# Side chain by side chain: a minibinder for a PqqD family chaperone

The target is an HPr-rel-A system PqqD family peptide chaperone from Comamonadaceae.

Target sequence: MAWQLNELASLHWRCWSGEWAVFDVGSGQTHQMDTFTATTLMMLEAGPQDLPALGAQVADELQLPNNAELSSVLINTLEQLVSVGLIESTAP

Starting minibinder: SLKEEKLEKKEVEMKEVFASYLTEDSPEEGLKKIVKKVEEFNKEVGENEKISEIIEELKKLIKDPELPKFHKLKQEFLKVLKEKILNN

A model of the two together, with the target as the first chain:
Amino acid sequence: MAWQLNELASLHWRCWSGEWAVFDVGSGQTHQMDTFTATTLMMLEAGPQDLPALGAQVADELQLPNNAELSSVLINTLEQLVSVGLIESTAP
Amino acid sequence: SLKEEKLEKKEVEMKEVFASYLTEDSPEEGLKKIVKKVEEFNKEVGENEKISEIIEELKKLIKDPELPKFHKLKQEFLKVLKEKILNN
Repeated sequence: MAWQLNELASLHWRCWSGEWAVFDVGSGQTHQMDTFTATTLMMLEAGPQDLPALGAQVADELQLPNNAELSSVLINTLEQLVSVGLIESTAP
Repeated sequence: SLKEEKLEKKEVEMKEVFASYLTEDSPEEGLKKIVKKVEEFNKEVGENEKISEIIEELKKLIKDPELPKFHKLKQEFLKVLKEKILNN
């Protein structure tokens, strides 16, 4: 299973008080998110990725251990990003 | 090899410095630490033009933070760092 930016998404980034605000031109919506979520979204701007690839990149970017706890948080993060319409899952 | 060991240690050090942009209470304070460290490295290697350009772009992020651009600049810097350490 992989994820990618929603086809119409076009993102503009700002940082406020240690959190990120991302304006999506395609939907006209602004999304506020923490750094872990913003980092995950940034990695998907570069193209579609599966869970192992995202986990490795996010762990390297944030200098965190790439373990089962990170994978669990990442899955929840991806579900949230899907629910707000910023990303979509792709068929294997 | 001693060069590969030095590279690994320096890469970890710099990755941790760059992570401060994402992990500090203030991205501005994190970026100041990053700029200082990258400037110190640039002086050590003889003020490389590419690294100087990276420093200028990093300073612009204080005023207009952009996560994908920060990531790109980090990767560009790490590439130059590898070249300088391995080639001496």

Every structure and outcome here is a computed prediction, with nothing measured in a lab.

## 1. P68M

P68M, in the binder's fourth helix, is predicted to reduce affinity relative to the starting design, our first baseline. It trades a rigid ring for a flexible hydrophobic chain. Neither design is placed reliably on the target, so contacts cannot explain the loss.

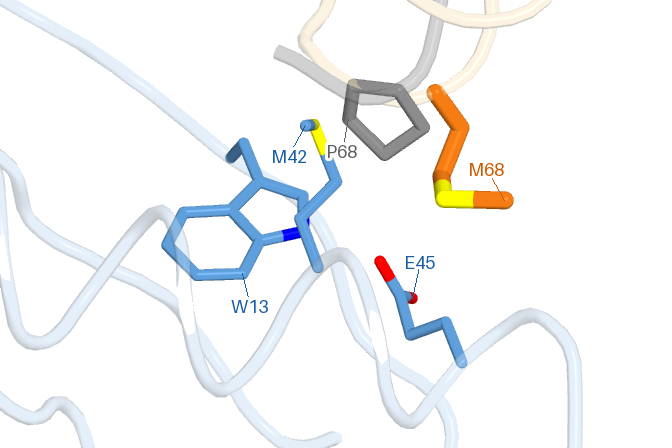
P68M with target W13, M42 and E45, showing the old side chain in gray, the new one in orange and target residues in blue. These views use one predicted model apiece and draw its polar contacts as dashes; the discussion ignores those that don't recur across predictions.

## 2. P65L

With P65L, modelled binding comes out weaker than for the baseline. Proline restricts the backbone of this binder loop, and leucine may loosen it, though the binding mode is uncertain with either residue.

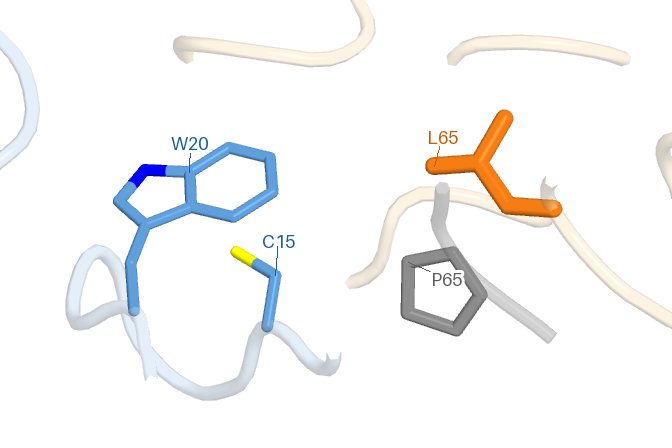
P65L with target C15 and W20.

## 3. P65F

Variant P65F also lowers predicted affinity, again without a dependable pose. Both an aliphatic and an aromatic replacement trail proline, which suggests that loop shape matters more here than added hydrophobic surface.

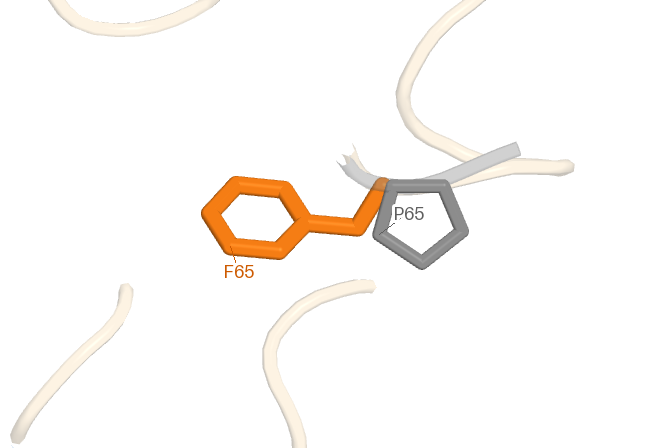
P65F, with the old binder laid onto the new pose and no target residue close enough to draw.

## 4. H71M

H71M is predicted to be unfavorable for binding. It replaces a hydrogen-bonding ring in the fourth helix with a nonpolar chain, but the complex is too uncertain to identify a lost partner.

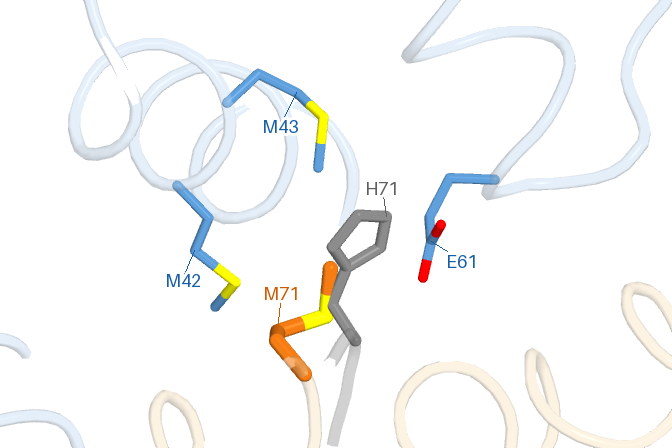
H71M with target M42, M43 and E61.

## 5. K15E

K15E is a probable impairment in the predictions. It turns a positive charge in the binder's first helix negative, which could suit the target less well. No trustworthy contacts are available to test that idea.

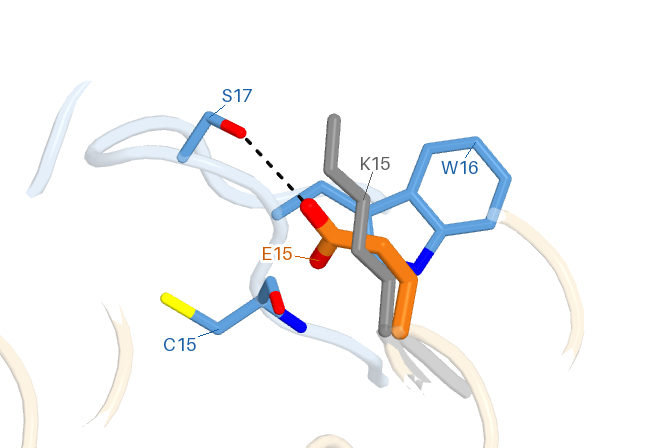
K15E with target C15, W16 and S17, the old binder laid onto the new pose.

## 6. L22F

In the modelled complex, L22F is an affinity-reducing change. This first-helix position stays hydrophobic but becomes larger and flatter. Shape may be the problem, although the docking remains unresolved.

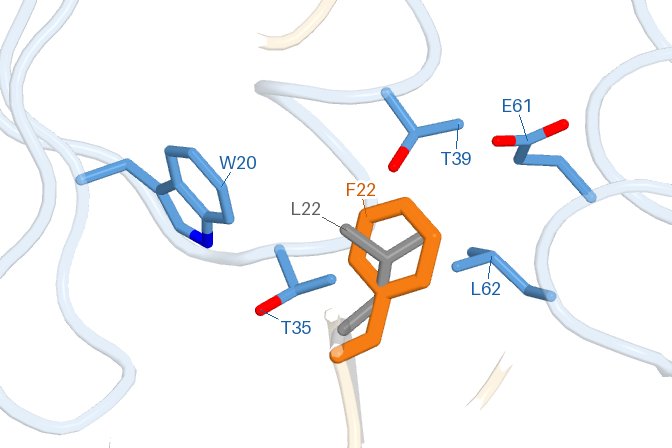
L22F with target W20, T35, T39, E61 and L62.

## 7. K74N

With K74N, predicted binding is weaker than for the baseline. Asparagine gives up lysine's reach and charge in the fourth helix, but without a settled pose the cause stays open. The starting design remains the baseline.

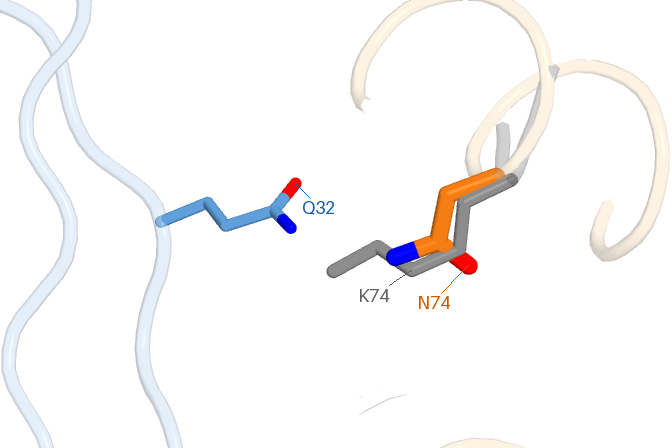
K74N with target Q32, the old binder laid onto the new pose.

## 8. E24S

Variant E24S raises predicted affinity and becomes the new baseline. The binder now takes a well-defined position on the target, with S24, in the loop after the first helix, just grazing target G18.

So light a contact hardly explains the gain. Removing glutamate's charge or length may let the loop approach the target, or serine may favor a more suitable loop shape.

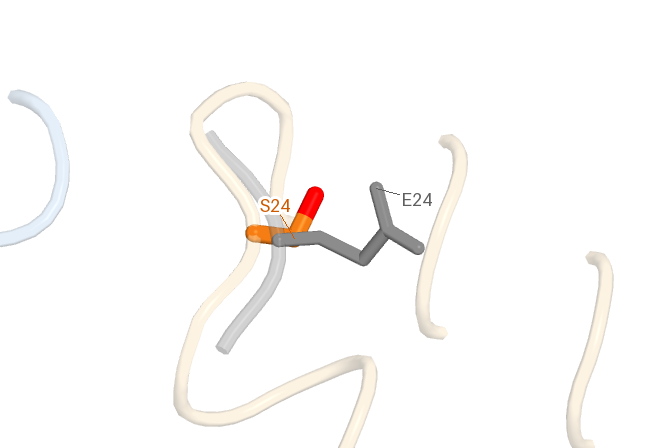
E24S, with no target residue close enough to draw.

## 9. L67I

L67I is predicted to be strongly unfavorable next to the E24S baseline. Binder L67, in the fourth helix, nestles against a hydrophobic patch of target W13, W20, A38 and M42. With isoleucine, the defined pose is lost.

The two residues are the same size, but isoleucine branches next to the backbone. That may fit both the patch and the helix less well.

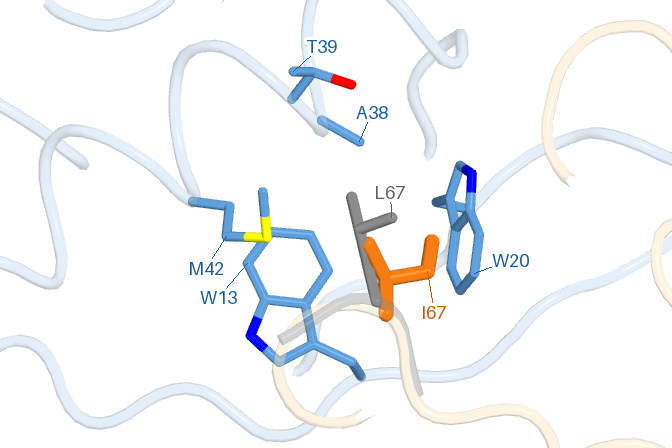
L67I laid onto the earlier design's pose, with target W13, W20, A38, T39 and M42.

## 10. P68W

P68W is computed to be a large impairment. In the baseline, the compact proline rests against target W13 and M42, while the tryptophan variant has no reliable placement. Methionine also lost here, so proline's small size or backbone constraint may be what counts.

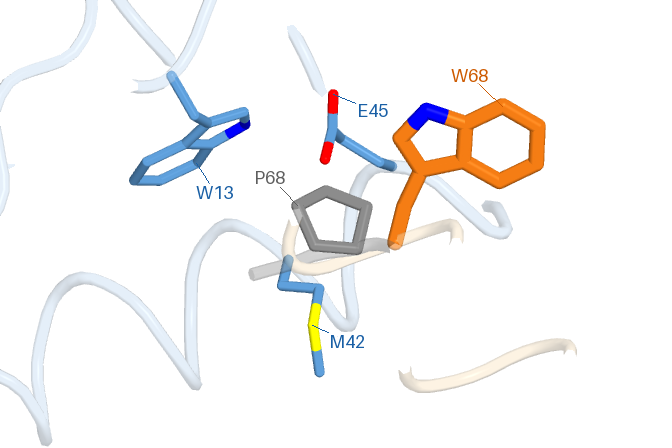
P68W with target W13, M42 and E45.

## 11. K15W

K15W sharply reduces the binder's predicted affinity. Binder K15 forms a salt bridge with target D60 and lies against Q63. Tryptophan cannot supply that charge, and the docking becomes uncertain. Together with K15E, this suggests that the position needs its positive charge.

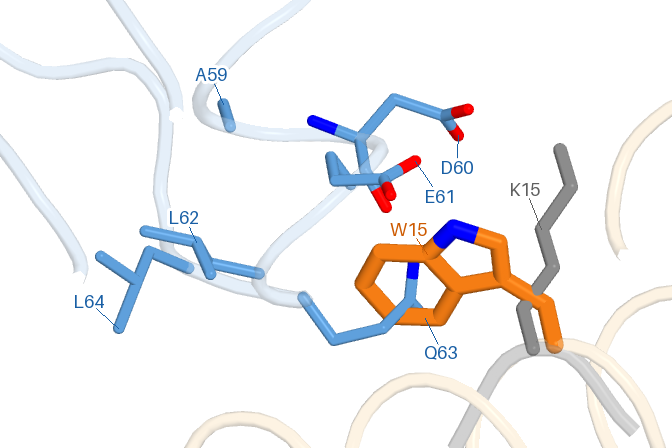
K15W laid onto the earlier design's pose, with target residues A59 through L64.

## 12. H71Y

With H71Y, modelled binding comes out far weaker than for the baseline. Binder H71 touches target M42 and hydrogen-bonds to E61, whereas the variant has no clear binding mode. Tyrosine can donate a hydrogen bond too, but its hydroxyl sits farther out on a larger ring, plausibly out of register with the glutamate.

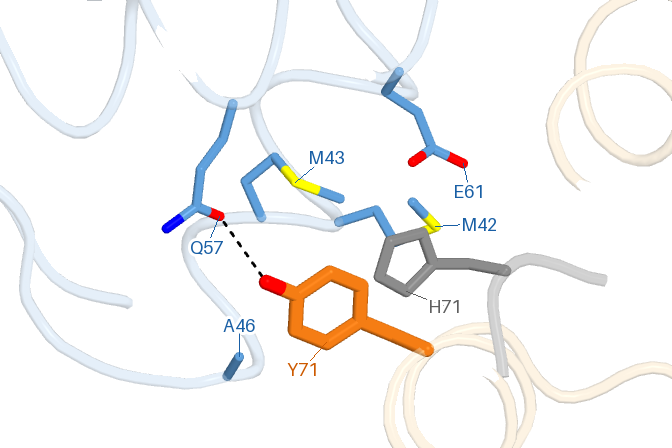
H71Y with target M42, M43, A46, Q57 and E61.

## 13. L67F

Variant L67F greatly increases predicted affinity and joins E24S in the baseline. Where leucine met target W13, W20, A38 and M42, phenylalanine lies against M42 and M43. Flexible, sulfur-containing methionines are good partners for an aromatic ring.

The whole pose also shifts. Binder L22 gains packing against target W20, T39 and M42 but loses its backbone hydrogen bond to T35. Binder A19 leaves target Q63, and binder P65 leaves target C15. The gain may therefore owe much to the rearrangement, with L22 taking over part of the patch that L67 covered.

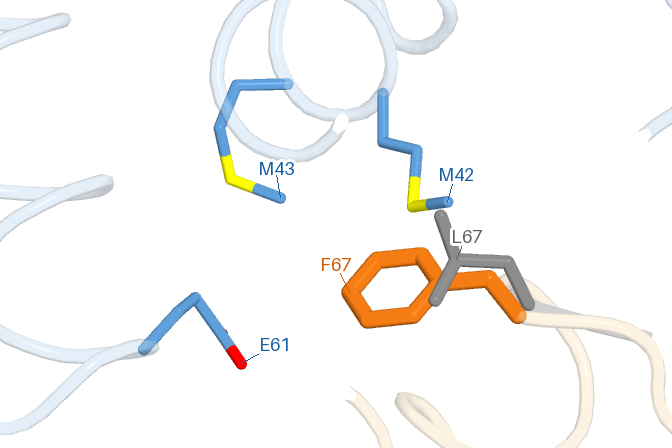
L67F with target M42, M43 and E61, the old binder laid onto the new pose.

## 14. F67W

F67W is highly unfavorable for predicted binding, so phenylalanine stays. Tryptophan still reaches target M42 and M43 and also touches E61, so the contacts alone do not explain the drop. Since isoleucine, leucine and tryptophan all trail phenylalanine, the position seems to select for shape more than sheer bulk.

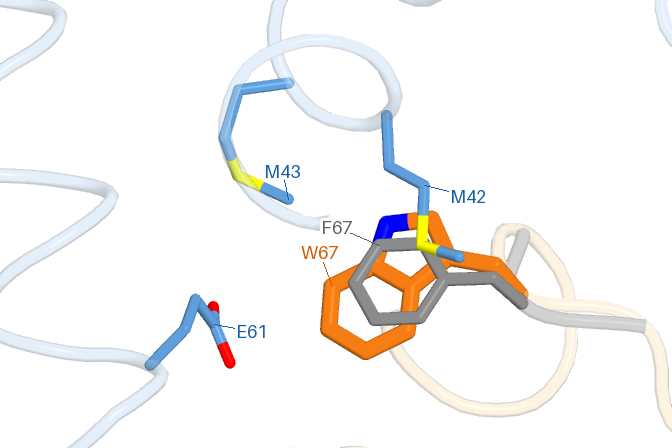
F67W with target M42, M43 and E61.

## 15. H71K

H71K is a probable improvement in the predictions and is carried forward with E24S and L67F. Histidine offered a hydrogen bond to target E61. Lysine forms a salt bridge with that residue and hydrogen-bonds to target Q57.

A flexible chain with a charged tip likely suits this polar spot. Methionine and tyrosine, which both lost on earlier baselines, lack that charge.

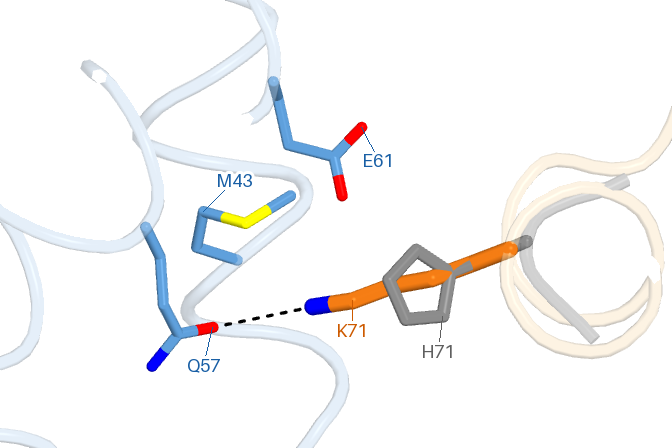
H71K with target M43, Q57 and E61.

## 16. D25W

In the modelled complex, D25W is a strongly affinity-reducing change. Binder D25 sits in a loop, leaning on target S17 and making backbone-to-backbone hydrogen bonds with S17 and G18. Tryptophan keeps the packing and the G18 bond but loses the bond to S17. Its bulk may pull the two loops out of alignment, since even backbone pairing can depend on the side chain.

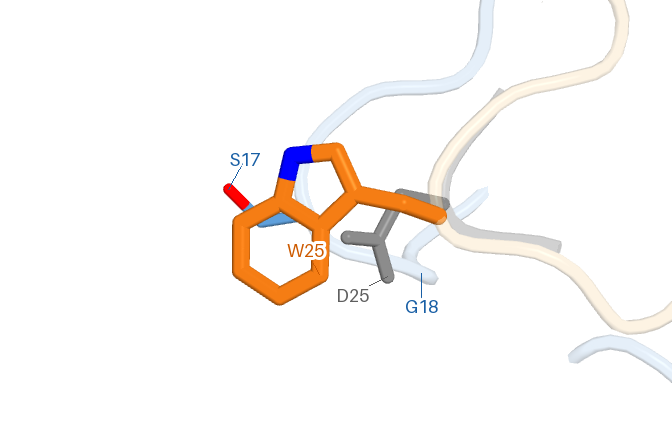
D25W with target S17 and G18.

## 17. P27I

With P27I, predicted binding is far weaker than for the baseline. Binder P27, in the second helix, tucks against target C15 and W20, and the variant no longer docks convincingly. Isoleucine is also nonpolar, so the missing ingredient is probably proline's ring shape or its hold on the backbone.

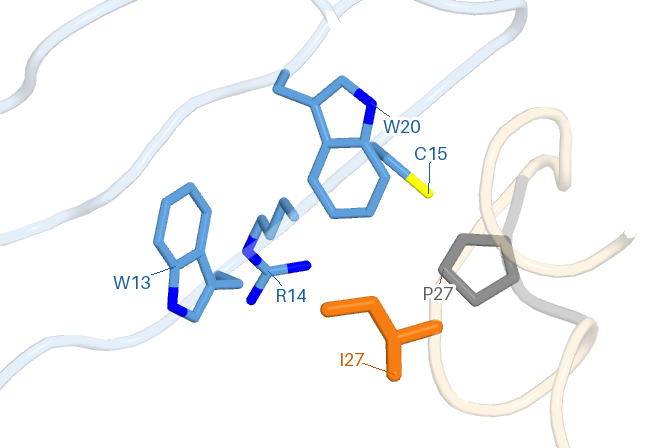
P27I with target W13, R14, C15 and W20.

## The best design

The best design combines E24S, L67F and H71K. It has a confidently modelled interface and is predicted to bind far better than the start.

Final sequence: SLKEEKLEKKEVEMKEVFASYLTSDSPEEGLKKIVKKVEEFNKEVGENEKISEIIEELKKLIKDPEFPKFKKLKQEFLKVLKEKILNN

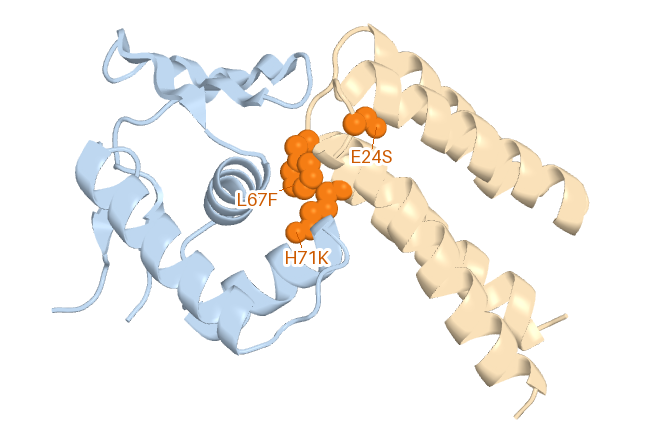
The final complex, with the target in pale blue, the binder in pale orange and the side chains changed by E24S, L67F and H71K as orange spheres.

## What this target wants from a binder

The predictions favor a hydrophobic center with closely matched shapes. Binder F67 covers target M42, M43 and E61, binder L22 meets target W20, T39, M42, E61 and L62, and binder A19 touches target L62. Phenylalanine is the best residue tried at 67. Leucine beats it at 22, though that comparison comes from the poorly defined starting complex.

Around that center, they favor long, positively charged side chains facing the target's acidic residues. Binder K15 pairs with target D60, and binder K71 and K74 pair with target E61. Binder K15 and E16 also rest against target Q63.

Near the target's C15 to W20 stretch, they favor compact binder residues: serine at 24, aspartate at 25 with its backbone pairing, and proline at 27.

The changes to avoid, by these predictions, are removing the interface lysines, replacing the prolines at 27, 65 or 68, and adding bulk for its own sake. Tryptophan fares far worse at every position where it is tried: 15, 25, 67 and 68.